Nanobody design against an Hsp20/alpha crystallin family protein

Target, Hsp20/alpha crystallin family protein from a Chloroflexota bacterium: MQILIWRRSQLPRGSFEEEHVGLDVAWEPDMDVFELPDEFLLMLCLPGVRAEALEMALVGRTLVVSGERNLSIPEGAVAHLIESNTGRFERRIRLPANVDAGSLRTEMVDGQLNVNLRKQSPARTVRVSVQAGS

Starting nanobody (VHH), with each chain numbered sequentially from its first residue: QVQLVETGGGLVQAGGSLRLSCAASGNDFRKYDMGWYRQAPGKQRELVAAIGRDGWIIYADSVQGRFTISRDNAKNAVYLQMNSLTPEDTAVYFCNANAYNVATGTTLNDYWGQGTQVTVSS

Structure prediction before any mutation:
């Protein structure tokens, strides 16, 4: 089994125009993907995003995480520097074929969205009856 | 709960087009991500296209560029325009509605229609 590693620069932004309902993606959250013996763990960096503002779908083998992060400006403040990403976000990742979609679980902890997905039991592993002396 | 009814299937010659419709009844259509799946005899059901409640769209690689999914929230309907059909597109096509709520934990709620047959003759 291969570990899937995605690079942010492989999904160019700003040069992409979509024909779907006119939604623009302003930023893509950083994401780490880990493989454990029986599951995958995805960690998305979403500081300042509440779980109620998150939308998630697993469609075929593609996980889609989306939402909006609005800038919270203190009353009476004058902004001198704003470097944080704001507006609509979306991240897509194609998962390995052996993912059990029904096992999807999520948790928001300290501005990080944790997504757990168990691996499917292998569809009928061919019994290894030939490996004498290996 | 949501009930889904597919229409628009039928027999078409290779190279032809069909438009499938999925009418949804029940509460809160706008809260669901909608999708089209298909199942050929002896095969597992597979994704064809999906369209999210906030407008994202995903196509299976085998249909990219030939099929177009759309939704009309005012009519509680989802559509699949299928162009350049080939015999490999022959299957029962199912409409799906799904919602996942991150705030309350994990529950995948899937609703499925009964399906509509699409047959593409060579």
């Amino acid at each position: 089994m291969q570990i899937l590693i995605w690079r942010r620069s492989q999904l160019p932004r700003g040069s992409f125009e979509e024909e779907h309902v006119g939604l623009d993606v302003a930023w893509e959250p950083d994401m780490d993907v880990f493989e454990l013996p029986d599951e995958f763990l995805l960690m998305l960096c979403l500081p300042g995003v509440r779980a109620e503002a998150l939308e998630m779908a697993l469609v075929g083998r593609t996980l889609v995480v989306s939402g909006e992060r609005n800038l919270s400006i203190p009353e009476g403040a004058v902004a001198h520097l704003i470097e944080s990403n704001t507006g609509r976000f979306e991240r897509r990742i194609r998962l390995p074929a052996n993912v059990d979609a029904g096992s999807l679980r999520t948790e928001m902890v300290d501005g990080q969205l944790n997504v757990n997905l168990r691996k499917q039991s292998p569809a009928r592993t061919v019994r290894v009856s030939v490996q004498a002396g290996s | 709960q949501v009930q889904l009814v597919e229409t628009g299937g039928g027999l078409v010659q290779a190279g032809g087009s069909l438009r499938l419709s999925c009418a949804a009844s029940g509460n809160d259509f706008r809260k669901y991500d909608m999708g089209w799946y298909r199942q050929a005899p002896g095969k597992q059901r597979e994704l064809v296209a999906a369209i999210g409640r906030d407008g994202w769209i995903i196509y299976a690689d085998s249909v990219q560029g030939r099929f177009t999914i759309s939704r009309d929230n005012a009519k509680n309907a989802v559509y699949l325009q299928m162009n350049s059909l080939t015999p490999e597109d022959t299957a029962v096509y199912f409409c799906n509605a799904n919602a996942y709520n991150v705030a309350t934990g994990t529950t995948l709620n899937d609703y499925w229609g009964q399906g509509t047959q699409v047959t593409v003759s060579s």

The structures and the outcomes on this page are all computed; no binding was measured, and the labels follow predicted interface quality.

Step 1. The mutations were G55Y in CDR2 and L108I in CDR3, and together they were predicted to diminish binding relative to the parent sequence, here the starting design. Neither position had a steady contact with the target before or after the change. The one new feature lay elsewhere: the binder's D33 came close to the target's E55. Two negative charges may have added a small cost, but the contacts explain little of this result. The parent was kept.

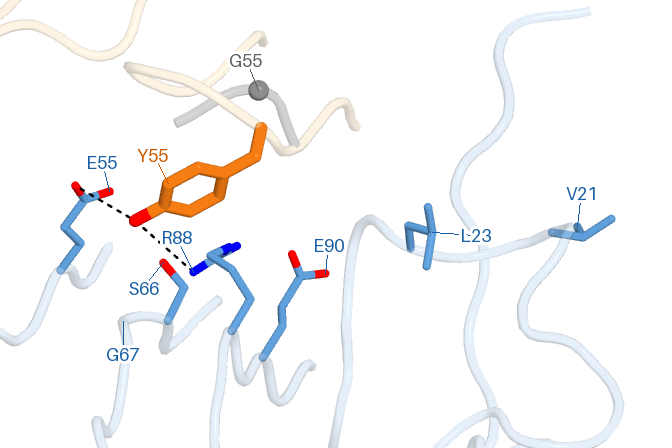
G55Y, with the old side chain in gray, the new one in orange and target residues, including E55, S66 and R88, in blue. These views use one predicted model apiece and draw its polar contacts as dashes; the description keeps to bonds found in a majority of the models.

Step 2. W56R in CDR2 was combined with A103R in CDR3, and predicted affinity decreased sharply. In the parent, W56 lay against the target's A57, V59 and V64, while the small A103 sat against A51 and E52. The variant complex could not be placed reliably, so its new contacts are unknown. A charged, non-aromatic side chain is probably a poor substitute for tryptophan on that apolar patch, though the pair leaves each mutation's share open. The parent stayed in place.

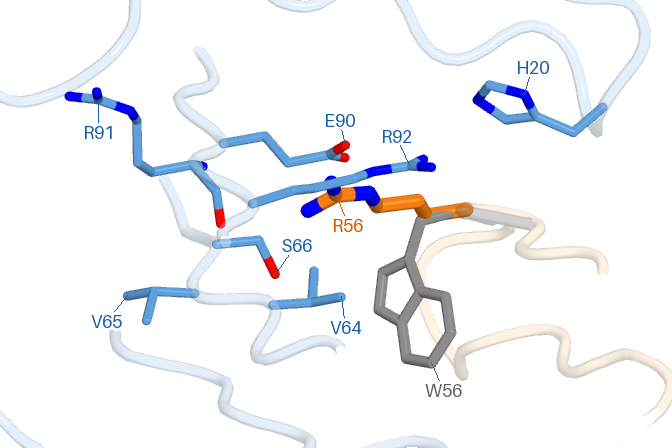
W56R laid onto the earlier design's pose, with target residues V64, S66, E90 and R92 among those drawn.

Step 3. Another pair, W56Q and G105T, was also predicted to diminish binding by a large margin. W56 again gave up its place against target A57, V59 and V64, while G105 in CDR3 had made only marginal contact with the target's T106. No trustworthy arrangement emerged for the variant. Glutamine is polar and has no ring, which plausibly suits the apolar patch badly, but G105T may have contributed. Neither mutation was carried forward.

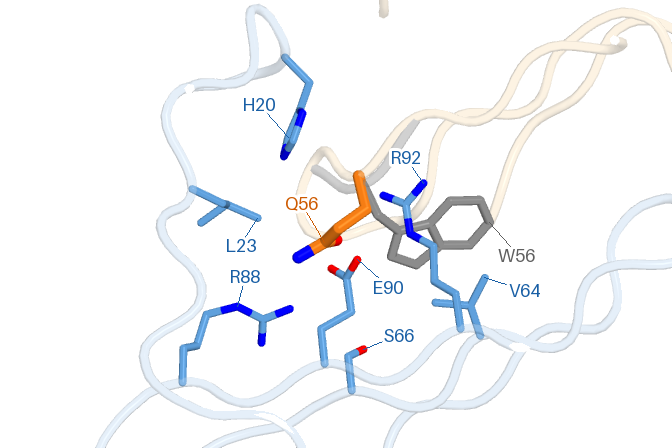
W56Q laid onto the earlier design's pose, near target residues V64, S66, R88 and E90.

Step 4. With W56F and V102I, the mutations were milder in character, yet the predicted loss of affinity was again large. Phenylalanine keeps an aromatic ring at position 56, but a smaller one than the tryptophan that covered target A57, V59 and V64. V102, in CDR3, had rested on the target's L54 and M56, and isoleucine is only slightly bulkier. The smaller ring may matter, but the variant's binding pose was too uncertain to show it. The parent was unchanged.

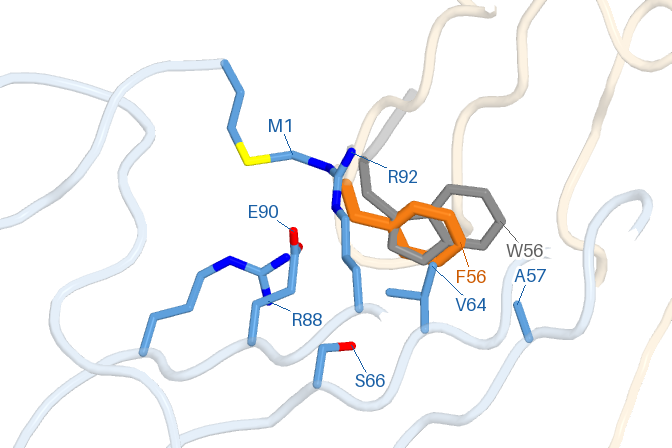
W56F, with target residues A57, V64, S66 and R92 among those drawn.

Step 5. Y100H and T106Y, both in CDR3, were predicted to diminish binding strongly compared with the parent. Y100 had been a busy residue: it packed against the target's M56, L104 and T106 and hydrogen-bonded to T106, including its backbone. The binder's own T106 had no steady target contact. Histidine is smaller and more polar than tyrosine, so it probably covers M56 and L104 less well. The prediction did not settle on a dependable pose, and the added tyrosine cannot be excluded as a cause. The parent remained.

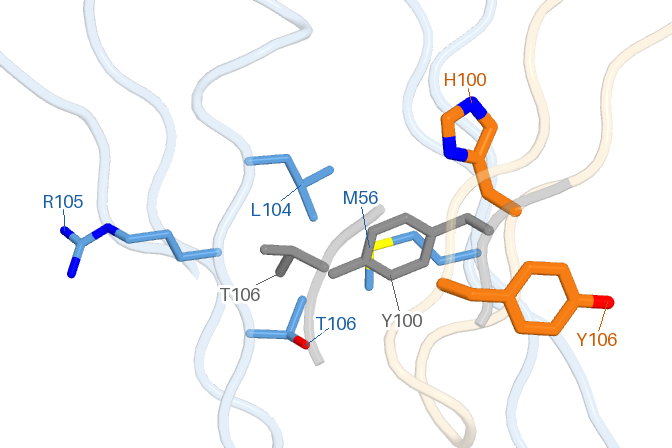
Y100H and T106Y, shown with target residues M56, L104, R105 and T106.

Step 6. I57A in CDR2 and A103P in CDR3 came next, and predicted affinity decreased by a large amount. I57 had met the target's R92 through a backbone hydrogen bond, which does not depend directly on its side chain. A103 had packed on target A51 and E52. Proline is more rigid than alanine and could have disturbed the loop, but the uncertain pose cannot confirm this or separate the two mutations. Both were dropped.

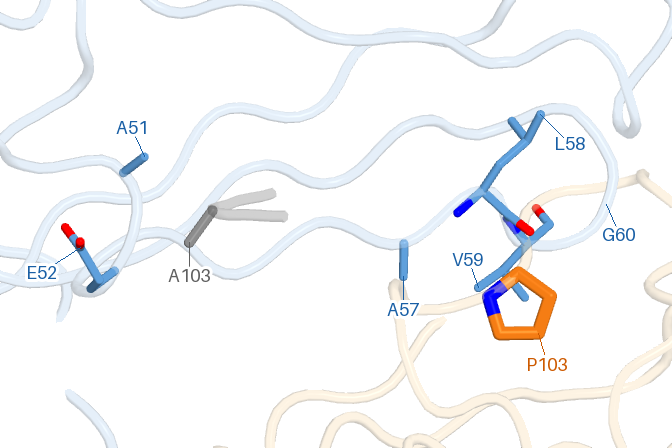
A103P laid onto the earlier design's pose, with target residues A51, E52, A57 and L58 among those drawn.

Step 7. D54Y, a single mutation in CDR2, left predicted affinity about the same. D54 had formed a salt bridge with the target's R88 and a hydrogen bond to S66, but it also sat near the like-charged E55. Y54 instead packed on target E55, G67 and R88, with its backbone hydrogen-bonded to R88. The pose shifted, R53 gained a hydrogen bond to the backbone of target L54, and binder D33 moved against E55. The gain in aromatic contact was probably offset by the lost charge pairing. The aspartate was retained.

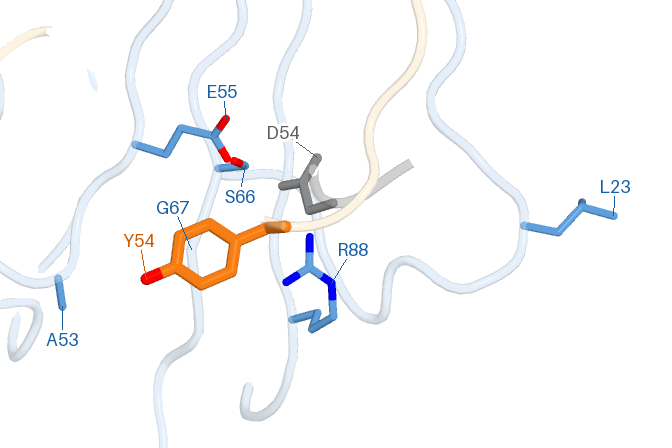
D54Y, shown with target residues A53, E55, S66, G67 and R88 among others.

Step 8. R53P and I57T, both in CDR2, were predicted to diminish binding severely. R53 had packed against the target's E55, an oppositely charged neighbour, while I57 had held R92 through its backbone. Proline cannot offer E55 a positive charge, which may account for part of the loss. The complex was not modelled with enough certainty to read new contacts, and I57T may also have contributed. The parent was retained.

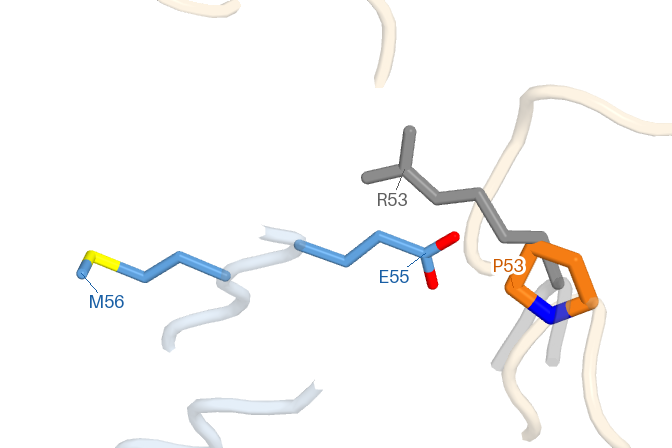
R53P laid onto the earlier design's pose, with target residues E55 and M56.

Step 9. R53H was tested alone, and predicted affinity fell far below that of the parent. This isolates position 53, where arginine had packed against target E55. Histidine is shorter and usually carries little positive charge, so it is likely a weaker partner for the glutamate. The variant's placement was unreliable, so what replaced the old contact is not known. Arginine stayed.

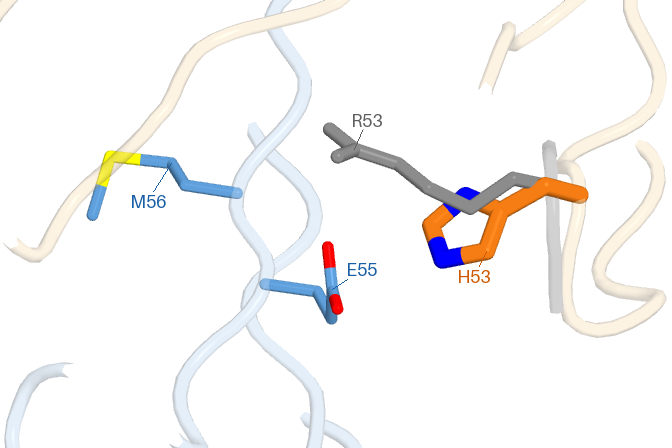
R53H, shown with target residues E55 and M56.

Step 10. D33P in CDR1 and N98Q in CDR3 were together predicted to boost binding, and both became part of the parent sequence. D33 had only grazed the target's M56 and A57; P33 packed on E55 and A57. N98 had no steady contact, whereas Q98 packed on A57 and L58 and hydrogen-bonded to the backbone of L58. The pose shifted, W56 gained packing and a hydrogen bond with E55, and D54 lost its side-chain links to S66 and R88. Removing an acid beside E55 may have helped, but the pair does not divide the credit.

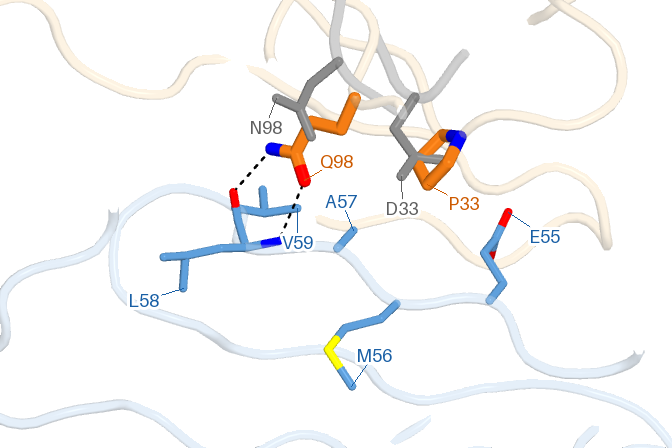
D33P and N98Q, shown with target residues E55, M56, A57, L58 and V59.

Step 11. Q98N and Y100R, both in CDR3, were predicted to diminish binding against the new parent. N98 kept the hydrogen bond to the backbone of target L58 but lost the packing on A57 and L58. R100 gave up the contacts with M56, L104 and T106 and only brushed A101. Arginine has no ring to cover the apolar residues there, a likely part of the loss, though the shorter asparagine may share it. Q98 and Y100 were kept.

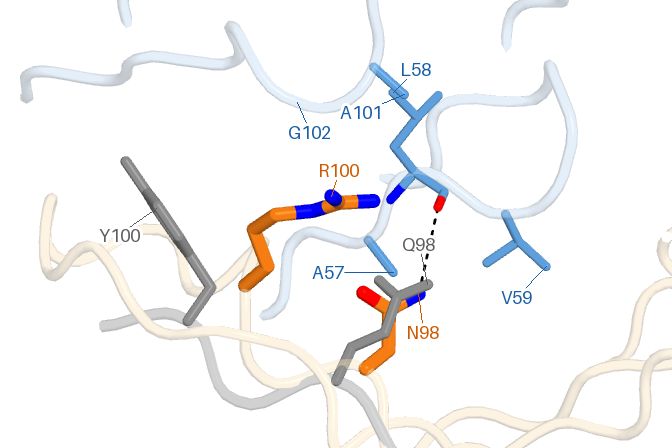
Y100R and Q98N, with the old binder laid onto the new pose, near target residues A57, L58 and A101.

Step 12. D54Y returned, now on the changed parent, and this time predicted affinity increased. Before the change, D54 touched the target only through a backbone hydrogen bond to R88. Y54 kept that bond, packed on A53, E55, S66, G67 and R88, and added a side-chain hydrogen bond to the backbone of A53. R53 also gained a hydrogen bond to the backbone of E52. With the aspartate's salt bridge already gone, tyrosine probably had less to lose than in step 7. Y54 was carried forward.

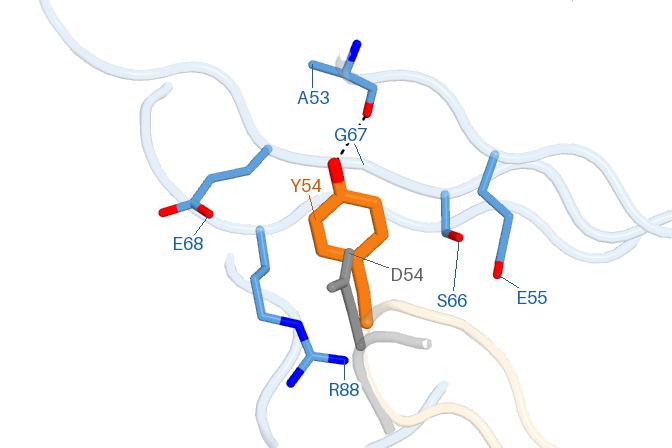
D54Y, shown with target residues A53, E55, S66, G67, E68 and R88.

Step 13. Y54R in CDR2 and N101D in CDR3 lowered predicted affinity. R54 held only the backbone hydrogen bond to target R88, losing the tyrosine's packing and its link to A53. N101 had barely met the target's T106, and D101 made no steady contact. A positive side chain beside R88 is probably unwelcome, although N101D could have played a part. Y54 and N101 remained.

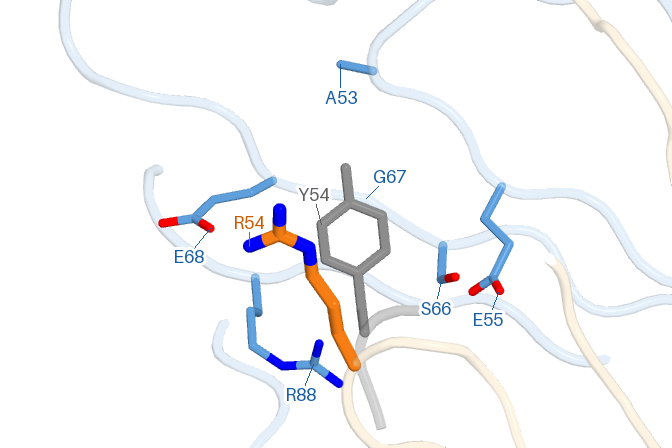
Y54R, shown with target residues A53, E55, S66, G67, E68 and R88.

Step 14. V102P and D110M, both in CDR3, were predicted to boost binding and joined the parent sequence. V102 had packed on target L54 and formed a backbone hydrogen bond to T106; P102 lost that bond but packed on both A51 and L54. D110 had no steady contact, while M110 packed on L58. Y37 gained a hydrogen bond to the backbone of G60, and the binder's T106 paired backbone to backbone with the target's T106. Replacing a charged residue with an apolar one near L58 is a plausible benefit, but the two mutations were not separated.

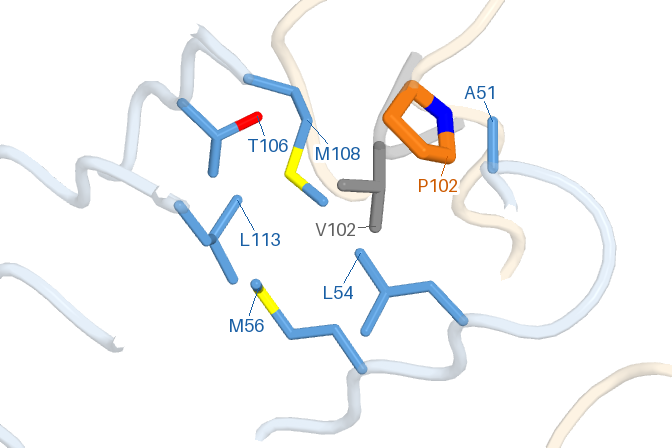
V102P, with target residues A51, L54, M56 and T106 among those drawn.

Step 15. Y54N, tested alone, was predicted to diminish binding. Y54 had packed on target E55, S66, G67, E68 and R88 and hydrogen-bonded to the backbone of A53. N54 kept only R88, through packing and the backbone hydrogen bond. R53 picked up contacts with A53 and E55, but these did not make up the difference. The small, non-aromatic side chain probably covers too little of the surface. Tyrosine was kept.

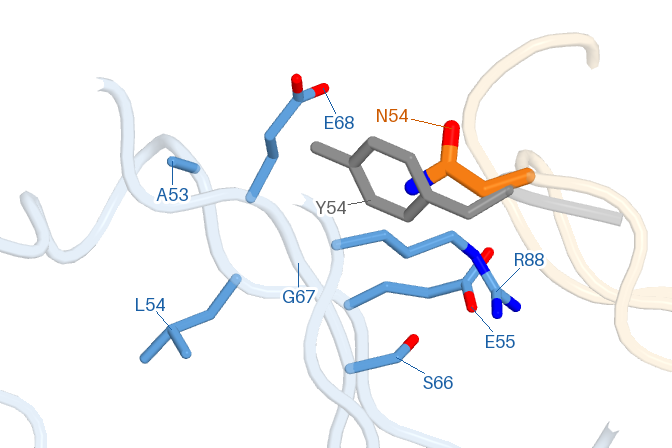
Y54N, with target residues A53, E55, S66, G67 and R88 among those drawn.

Step 16. For Y54F and L108Q, predicted affinity decreased. F54 retained most of the packing and the backbone hydrogen bond to target R88, but lost the side-chain hydrogen bond to the backbone of A53, as expected without a hydroxyl group. In CDR3, L108 had packed on A57 and L58, while Q108 only skimmed L58 and L104. Either change could account for the loss. The parent stood.

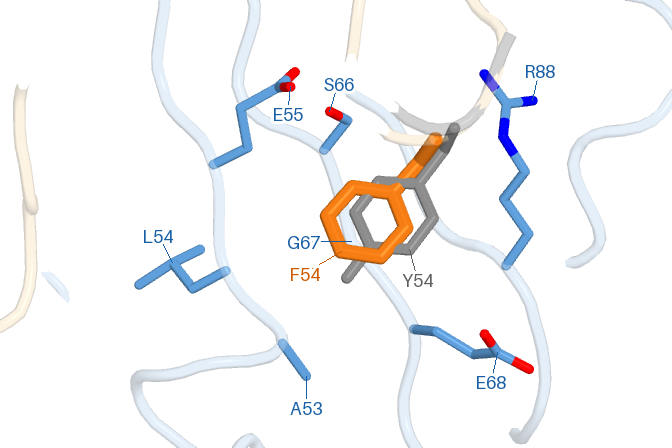
Y54F, with target residues A53, E55, S66, G67 and R88 among those drawn.

Step 17. Y54Q and I58F, both in CDR2, produced a large drop in predicted affinity. Q54 made only fleeting contact with target D24, E55, G67, E68 and R88, and F58 exchanged the parent's contact with R92 for one with T62 while keeping V59. R53 lost its hydrogen bond to the backbone of E52, and W56 its packing on E55. Glutamine's lack of a ring is a likely factor, with I58F a possible contributor. Neither mutation was adopted.

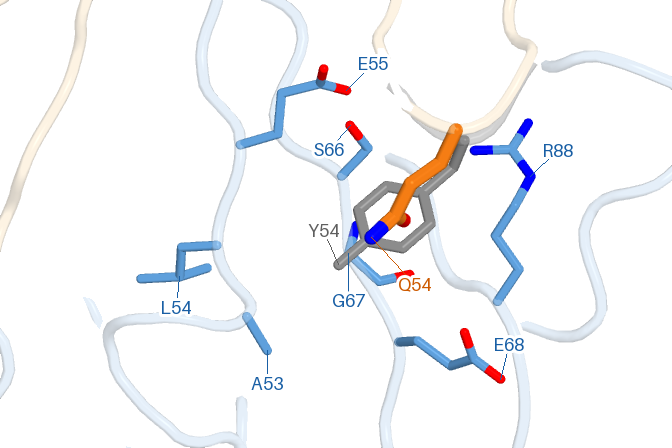
Y54Q, with target residues A53, E55, S66, G67 and R88 among those drawn.

The best design overall was the parent from step 14, carrying D33P, D54Y, N98Q, V102P and D110M. Its predicted affinity was far above that of the starting design, with moderate confidence in the modelled interface.

Final nanobody: QVQLVETGGGLVQAGGSLRLSCAASGNDFRKYPMGWYRQAPGKQRELVAAIGRYGWIIYADSVQGRFTISRDNAKNAVYLQMNSLTPEDTAVYFCNAQAYNPATGTTLNMYWGQGTQVTVSS

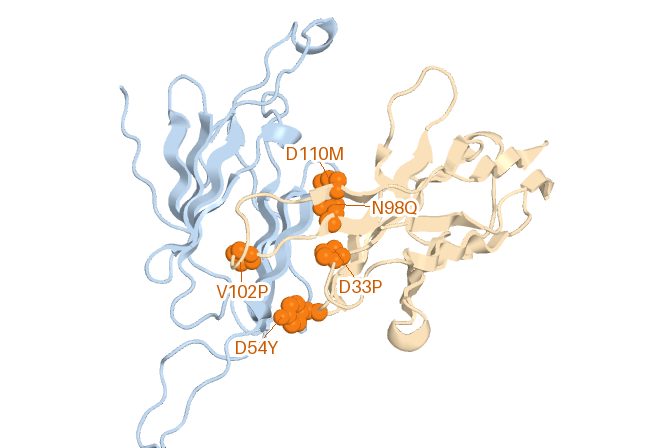
The whole final complex, with the target in pale blue, the binder in pale orange and the side chains that differ from the start as orange spheres.

What this target wants from a binder

The predictions favor a CDR2 that covers the target's strand residues with large, well-matched side chains. Position 56 favors tryptophan over A57, V59 and V64; arginine, glutamine and even phenylalanine fared much worse, though always alongside another mutation. Position 53 favors arginine near E55, and the histidine result supports this on its own. Position 54 favors tyrosine, which combines broad packing with a hydrogen bond to the backbone of A53. Asparagine alone was worse there, while the hydroxyl group's value is less certain because phenylalanine was tested with L108Q. The advantage over aspartate also depended on the pose.

In CDR3, the predictions favor tyrosine at 100 against M56 and T106, glutamine at 98 reaching L58, and apolar side chains at 102, 108 and 110 near L54, A57 and L58. In CDR1, proline at 33 looks preferable to an acid beside E55. Much of this evidence comes from paired mutations and should be held loosely.

The predictions advise against polar or charged replacements for W56, a positive charge at 54 near R88, and the loss of the ring at 100. They also give reason for caution in changing A103 or I57, although no variant tested either one alone.